Client: The target is a transcriptional antiterminator from Gammaproteobacteria: MTNNYQPIDCSAHDILLEVATFQRTVEIVFRDEAGQIQAFHDRIRDVFTRAGEEFLLLGRGQLIRLDHLILVDGKPVTQGGKVSA

The starting binder is a nanobody: EVQLVESGGGLVQPGGSLTLSCAASGFTFSSRPSAWYRQAPGKKRELVAGITRSGRTDYMDSVKGRFTISRDNAKNSVYLQMNSLRAEDTAVYYCATYLFDPTGGGYYYRLKSLWGQGTLVTVSS

Co-folded model of the target and the binder:
Amino acid sequence: MTNNYQPIDCSAHDILLEVATFQRTVEIVFRDEAGQIQAFHDRIRDVFTRAGEEFLLLGRGQLIRLDHLILVDGKPVTQGGKVSA
Amino acid sequence: EVQLVESGGGLVQPGGSLTLSCAASGFTFSSRPSAWYRQAPGKKRELVAGITRSGRTDYMDSVKGRFTISRDNAKNSVYLQMNSLRAEDTAVYYCATYLFDPTGGGYYYRLKSLWGQGTLVTVSS
């Protein structure tokens, strides 16, 4: 595998689907494209795939590739997130 | 074709009980979170109860102890048992879940909310 995207595991994916299905506002911690850690309180508006990569759309319109997520609702999604090329 | 069909609504006296059913066709409930929502006339839709993929349940405060959400994977259905009904429970009740929408032709999919048509519950003496 030569691309940078790494799928998140099933348990982390379940966290996102629950938050989305129940329309909860939660803390979302992720690494942005510049490599900086960001934290927002927001809802999940959508989770989708594009060209083999999965994305999270926040209520505010922010788009986050799932492998850049660190914590959602205090639960780990990845180990420290990944920096996108 | 995918759809959700709610049933079991009706007229009931305060203190009464109803069981709502939500049957899925064209997809399977067993691998996804599901929820019941309700909307009274002139009000915003609100979450009533949710059930996770693993079977954990959660409820809005005003229905805790009175309502029970459950899932029967063999019948591909989600239920809402409503006990000790009150006038303020009067609403159209909707079943909801997420599923992939393949409209992107393989370039992208979207998880999209799927809703049934609703079933009316009226609590009146």

Consultant: All structures and effects here are computed predictions, judged at the binding interface rather than measured.

Client: What happens to binding in the first round, with the binder substitution Y108D?

Consultant: It likely goes up sharply. In CDR3, Y108 rests against target R50, whereas D108 hydrogen-bonds to target T49. Binder F100 also gains contact with target H13 and V47, and binder Y109 a hydrogen bond to that histidine. The smaller side chain may let the whole loop settle better. This becomes the working design.

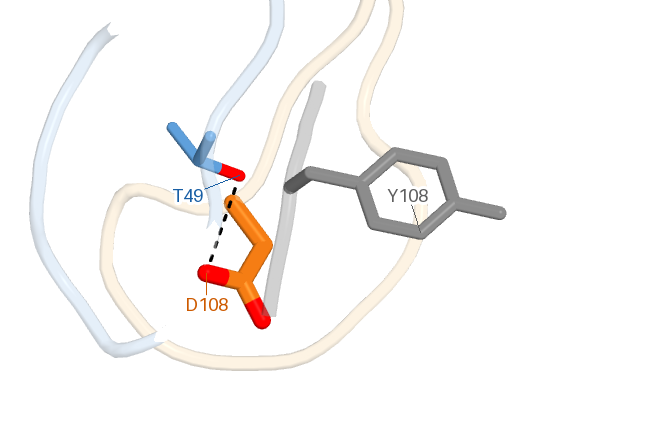
Y108D beside target T49, with the old binder laid onto the new pose, the old side chain gray, the new one orange and the target blue. Throughout, dashed lines are the polar contacts of just the one model drawn; some don't hold up in repeat predictions, and the text doesn't count them.

Client: How does binding shift, if at all, with G50M/L111H?

Consultant: It is predicted to shift far downward. Binder G50, in CDR2, only grazes target F22, while binder L111 lies against target D46 and V47 and pairs with the latter's backbone. The variant cannot be placed reliably, so neither substitution can be singled out.

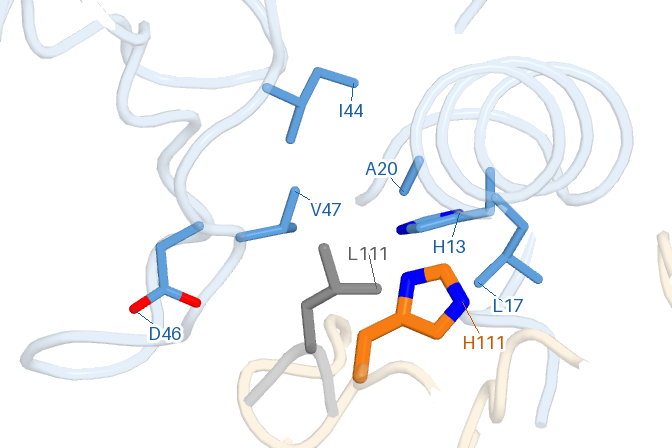
L111H laid onto the earlier pose, near target L17, D46 and V47.

Client: What is your best estimate: does F100M strengthen, weaken or preserve binding?

Consultant: Weakens, by this estimate. The binder's F100 ring covers target H13, L17 and V47, bridging helix and strand. Methionine finds no lasting contact, and binder Y109 loses its hydrogen bond to target H13. A flexible chain probably fills this patch less well than a flat ring.

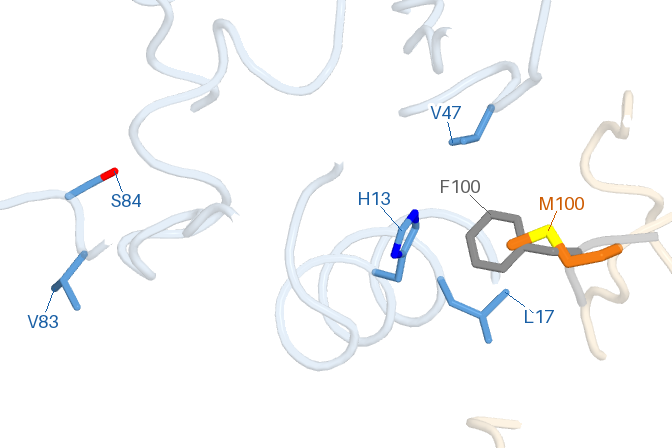
F100M with target H13, L17 and V47.

Client: Does Y109R damage the interface?

Consultant: Yes, binding likely suffers badly. Binder Y109 lies along target V47, T49 and E54, hydrogen-bonding to target H13, T49 and E54. Arginine might seem suited to the glutamate, but no dependable pose emerges, suggesting that charge cannot replace the ring's fit.

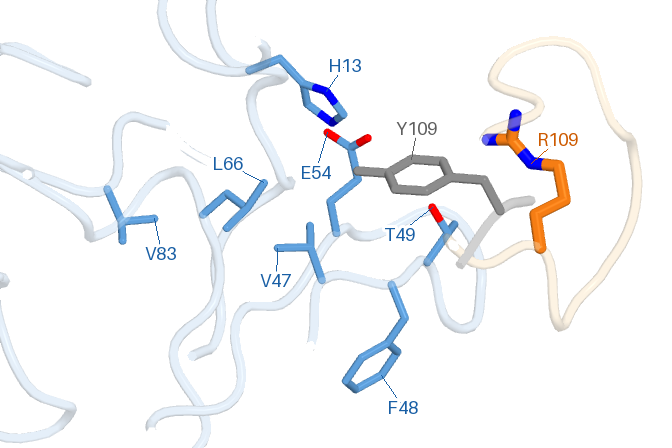
Y109R among target H13, V47, T49 and E54.

Client: How is the thermodynamic favourability of binding affected by P33S/K112Y?

Consultant: It is expected to fall steeply. Binder P33, in CDR1, nestles against target helix residues L17, E18, T21 and F22, while binder K112 has no consistent partner. Losing the proline's packing may matter, but the variant's placement is uncertain and either substitution could be responsible.

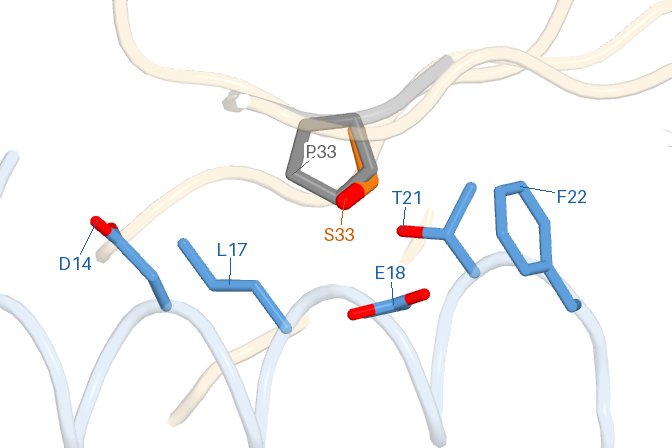
P33S laid onto the earlier pose, beside target L17, E18, T21 and F22.

Client: What happens to binding in the L111I variant?

Consultant: It likely goes down. Isoleucine keeps the backbone hydrogen bond and packing with target V47 but loses target D46. Binder F100 also leaves that valine, although binder Y98 gains target L17. Branching nearer the backbone seems to suit this spot less well.

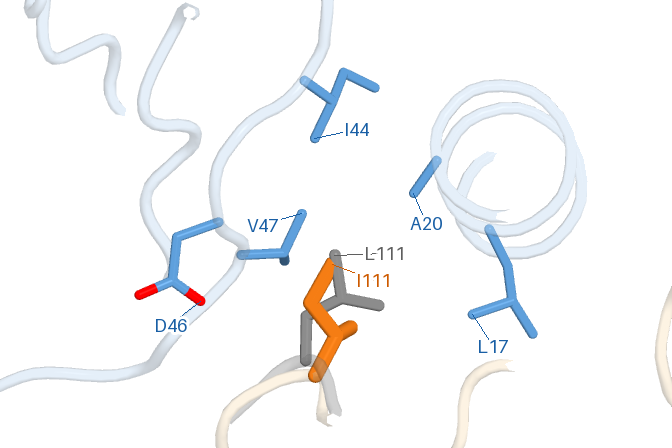
L111I with target A20, D46 and V47.

Client: Can you tell me how binding shifts with R53K/Y107G?

Consultant: Upward, in the prediction. In CDR2, K53 keeps arginine's salt bridge to target D14, with less packing. Binder position 107 only skims target T49 before and after, but binder Y109 now reaches target F48. Glycine may give CDR3 room to adjust, though the credit belongs to the pair. Both join the working design.

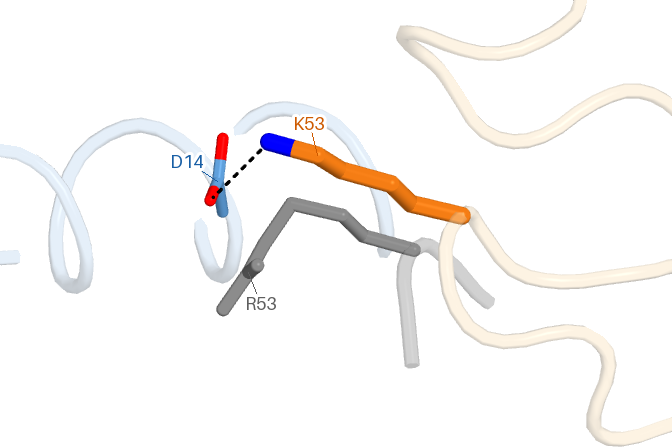
R53K beside target D14.

Client: Would you estimate that S34D/R110G strengthens, weakens or preserves binding?

Consultant: Weakens it greatly, by this estimate. Binder R110 forms a salt bridge with target D46 and leans on target F48; glycine does neither. Binder position 34 stays at the fringe of target T21 and F22. The pose moves: binder Y98 and L111 gain target L17, but binder P33 and F100 lose packing. The missing salt bridge is a plausible cause, though S34D may contribute.

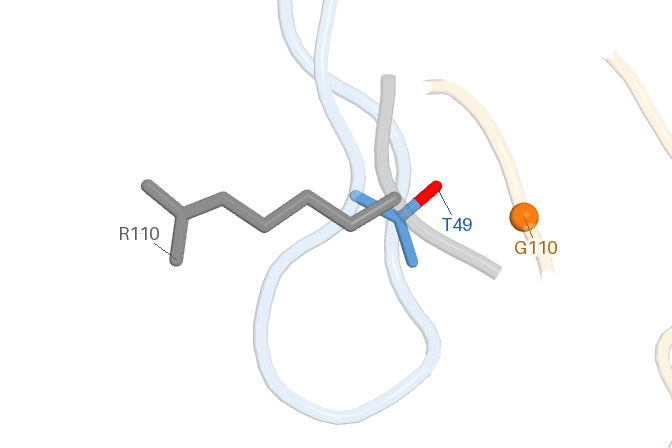
R110G near target T49, with the old binder laid onto the new pose.

Client: Would P33N damage the interface?

Consultant: No, binding likely holds about level. Asparagine keeps target E18 and T21 but gives up L17 and F22. New packing of binder K53 against target D14, and binder L111 against target A20, may compensate. Proline thus appears replaceable, but it stays in the working design.

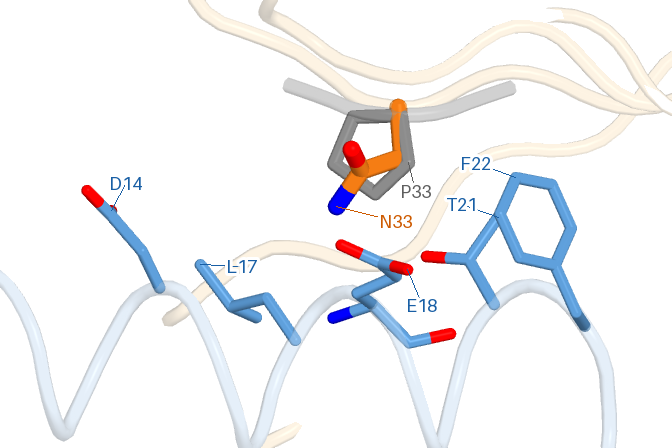
P33N with target L17, E18, T21 and F22.

Client: On the current working design, how does Y109R affect the favourability of binding?

Consultant: Again it is predicted to drop steeply. Arginine retains the backbone pairing with target T49, but loses tyrosine's packing across target V47, F48, T49 and E54 and its hydrogen bond to that glutamate. Binder D108 also loses its bond to target T49. Backbone pairing alone appears insufficient.

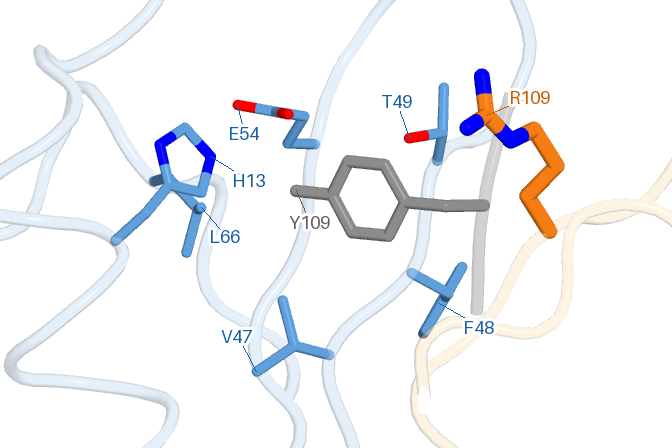
Y109R with target V47, F48, T49 and E54.

Client: What happens to binding in the G50N/A96M round?

Consultant: It likely goes down. Both larger side chains turn marginal contacts into packing, N50 with target F22 and M96 with target T21, but binder A35 loses its contact with that phenylalanine. Crowding from either substitution may outweigh the added contact.

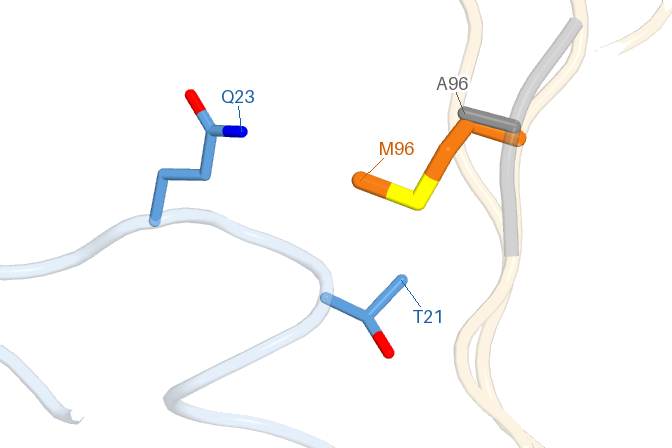
A96M beside target T21 and Q23.

Client: Which way, if any, does binding shift with Y109H?

Consultant: Far downward, as modelled. Histidine holds on to target T49 but loses V47, F48 and E54, and binder F100, D108 and L111 each lose a contact too. The smaller ring probably cannot span the surface that tyrosine covers.

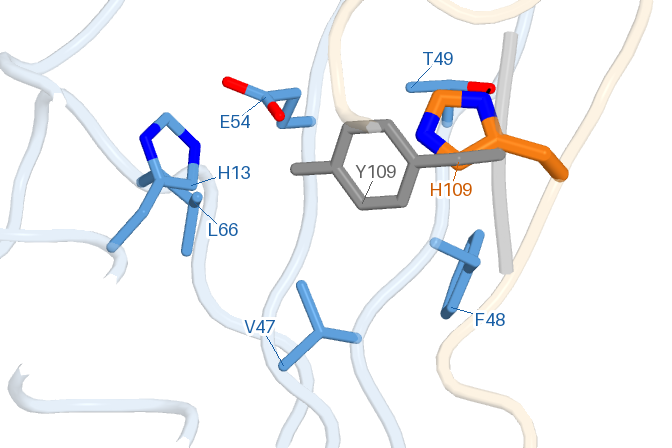
Y109H among target V47, F48, T49 and E54.

Client: And your estimate for T97E: stronger, weaker or unchanged?

Consultant: Stronger, by this estimate. At the base of CDR3, threonine and glutamate alike merely brush target T21. Binder L111 gains packing against target A20, so the effect may be indirect, but the contacts do not really explain it. T97E enters the working design.

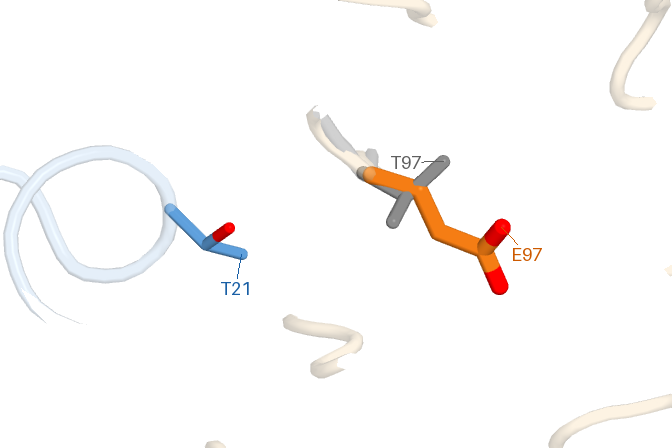
T97E near target T21.

Client: Can you tell me whether G50I/I51F damages the interface?

Consultant: Yes, binding likely suffers severely. Both original CDR2 residues have only glancing contact with target F22, and the variant has no trustworthy pose. Added bulk could crowd that residue or distort the binder, but the two substitutions cannot be separated.

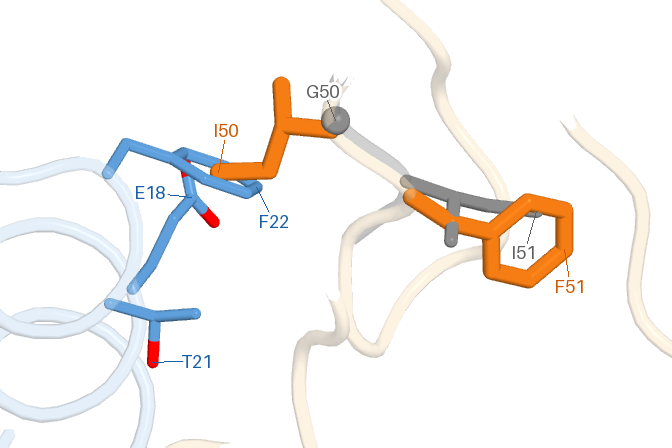
G50I/I51F laid onto the earlier pose, with target E18, T21 and F22.

Client: How does F100Y/L111Q affect the thermodynamic favourability of binding?

Consultant: It is computed to fall a long way. Y100 keeps phenylalanine's contacts and adds more, including hydrogen bonds to target T49 and E54. Q111, however, loses leucine's packing against target A20, D46 and V47, along with the backbone pairing. Binder Y98, D108 and Y109 also shed contacts. A polar residue in leucine's place may be the problem, but neither substitution is tested alone.

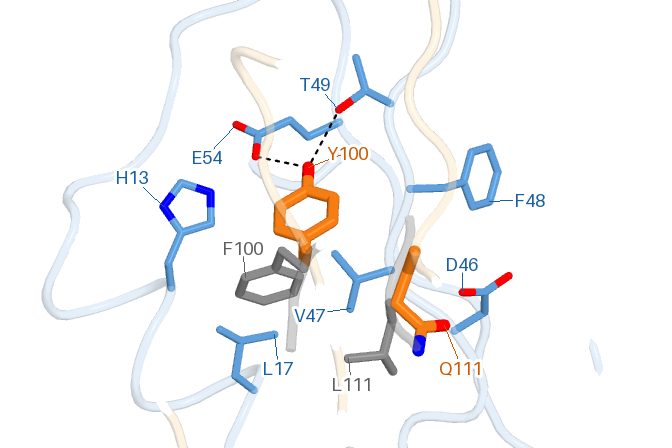
F100Y/L111Q with target H13, L17, D46, V47, T49 and E54.

Client: What happens to binding with F100E?

Consultant: It likely goes down sharply. Glutamate scarcely reaches target H13 and abandons L17 and V47, probably because a charge is poorly suited to those nonpolar side chains. Binder Y98 and Y109 each lose a hydrogen bond, and binder R110 comes away from target F48.

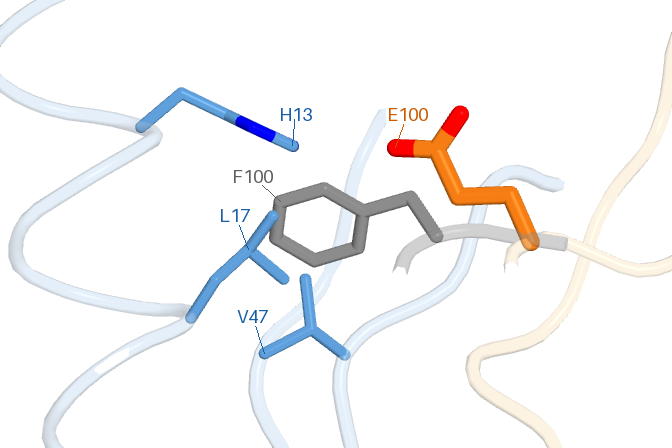
F100E beside target H13, L17 and V47.

Client: Which design ranks highest overall?

Consultant: The one carrying R53K/T97E/Y107G/Y108D, with a confidently modelled interface and far better predicted binding than the start: EVQLVESGGGLVQPGGSLTLSCAASGFTFSSRPSAWYRQAPGKKRELVAGITKSGRTDYMDSVKGRFTISRDNAKNSVYLQMNSLRAEDTAVYYCAEYLFDPTGGGGDYRLKSLWGQGTLVTVSS

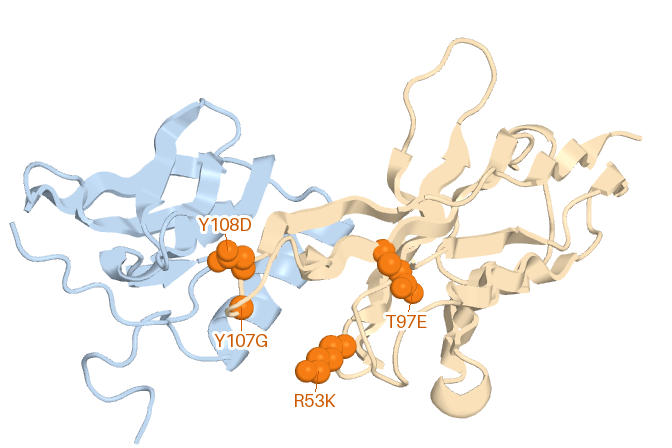
The whole final complex, with the target pale blue, the binder pale orange and side chains that differ from the start as orange spheres.

Client: What does this target want from a binder?

Consultant: The predictions favor a CDR3 that pairs its backbone with the target strand at V47 and T49, backed by well-fitted side chains. On the binder, that means tyrosine at 109, reaching target E54; leucine at 111; and an aromatic ring at 100, over target H13, L17 and V47. Aspartate is preferred to tyrosine at binder position 108. Binder R110, opposite target D46, looks worth keeping, though that evidence comes from a paired substitution.

Along the target helix, the favored design surrounds F22 with binder P33, A35, L47 and T52, and asparagine is tolerated at 33. Binder Y37 and Y98 hydrogen-bond to target T21 and Q23, while the positive charges of binder K53 and R56 meet target D14 and E18.

The predictions argue against arginine or histidine at binder position 109, methionine or glutamate at 100, and even isoleucine at 111. Polar residues at 111 and larger ones at 50 also fare poorly, though always alongside a second substitution.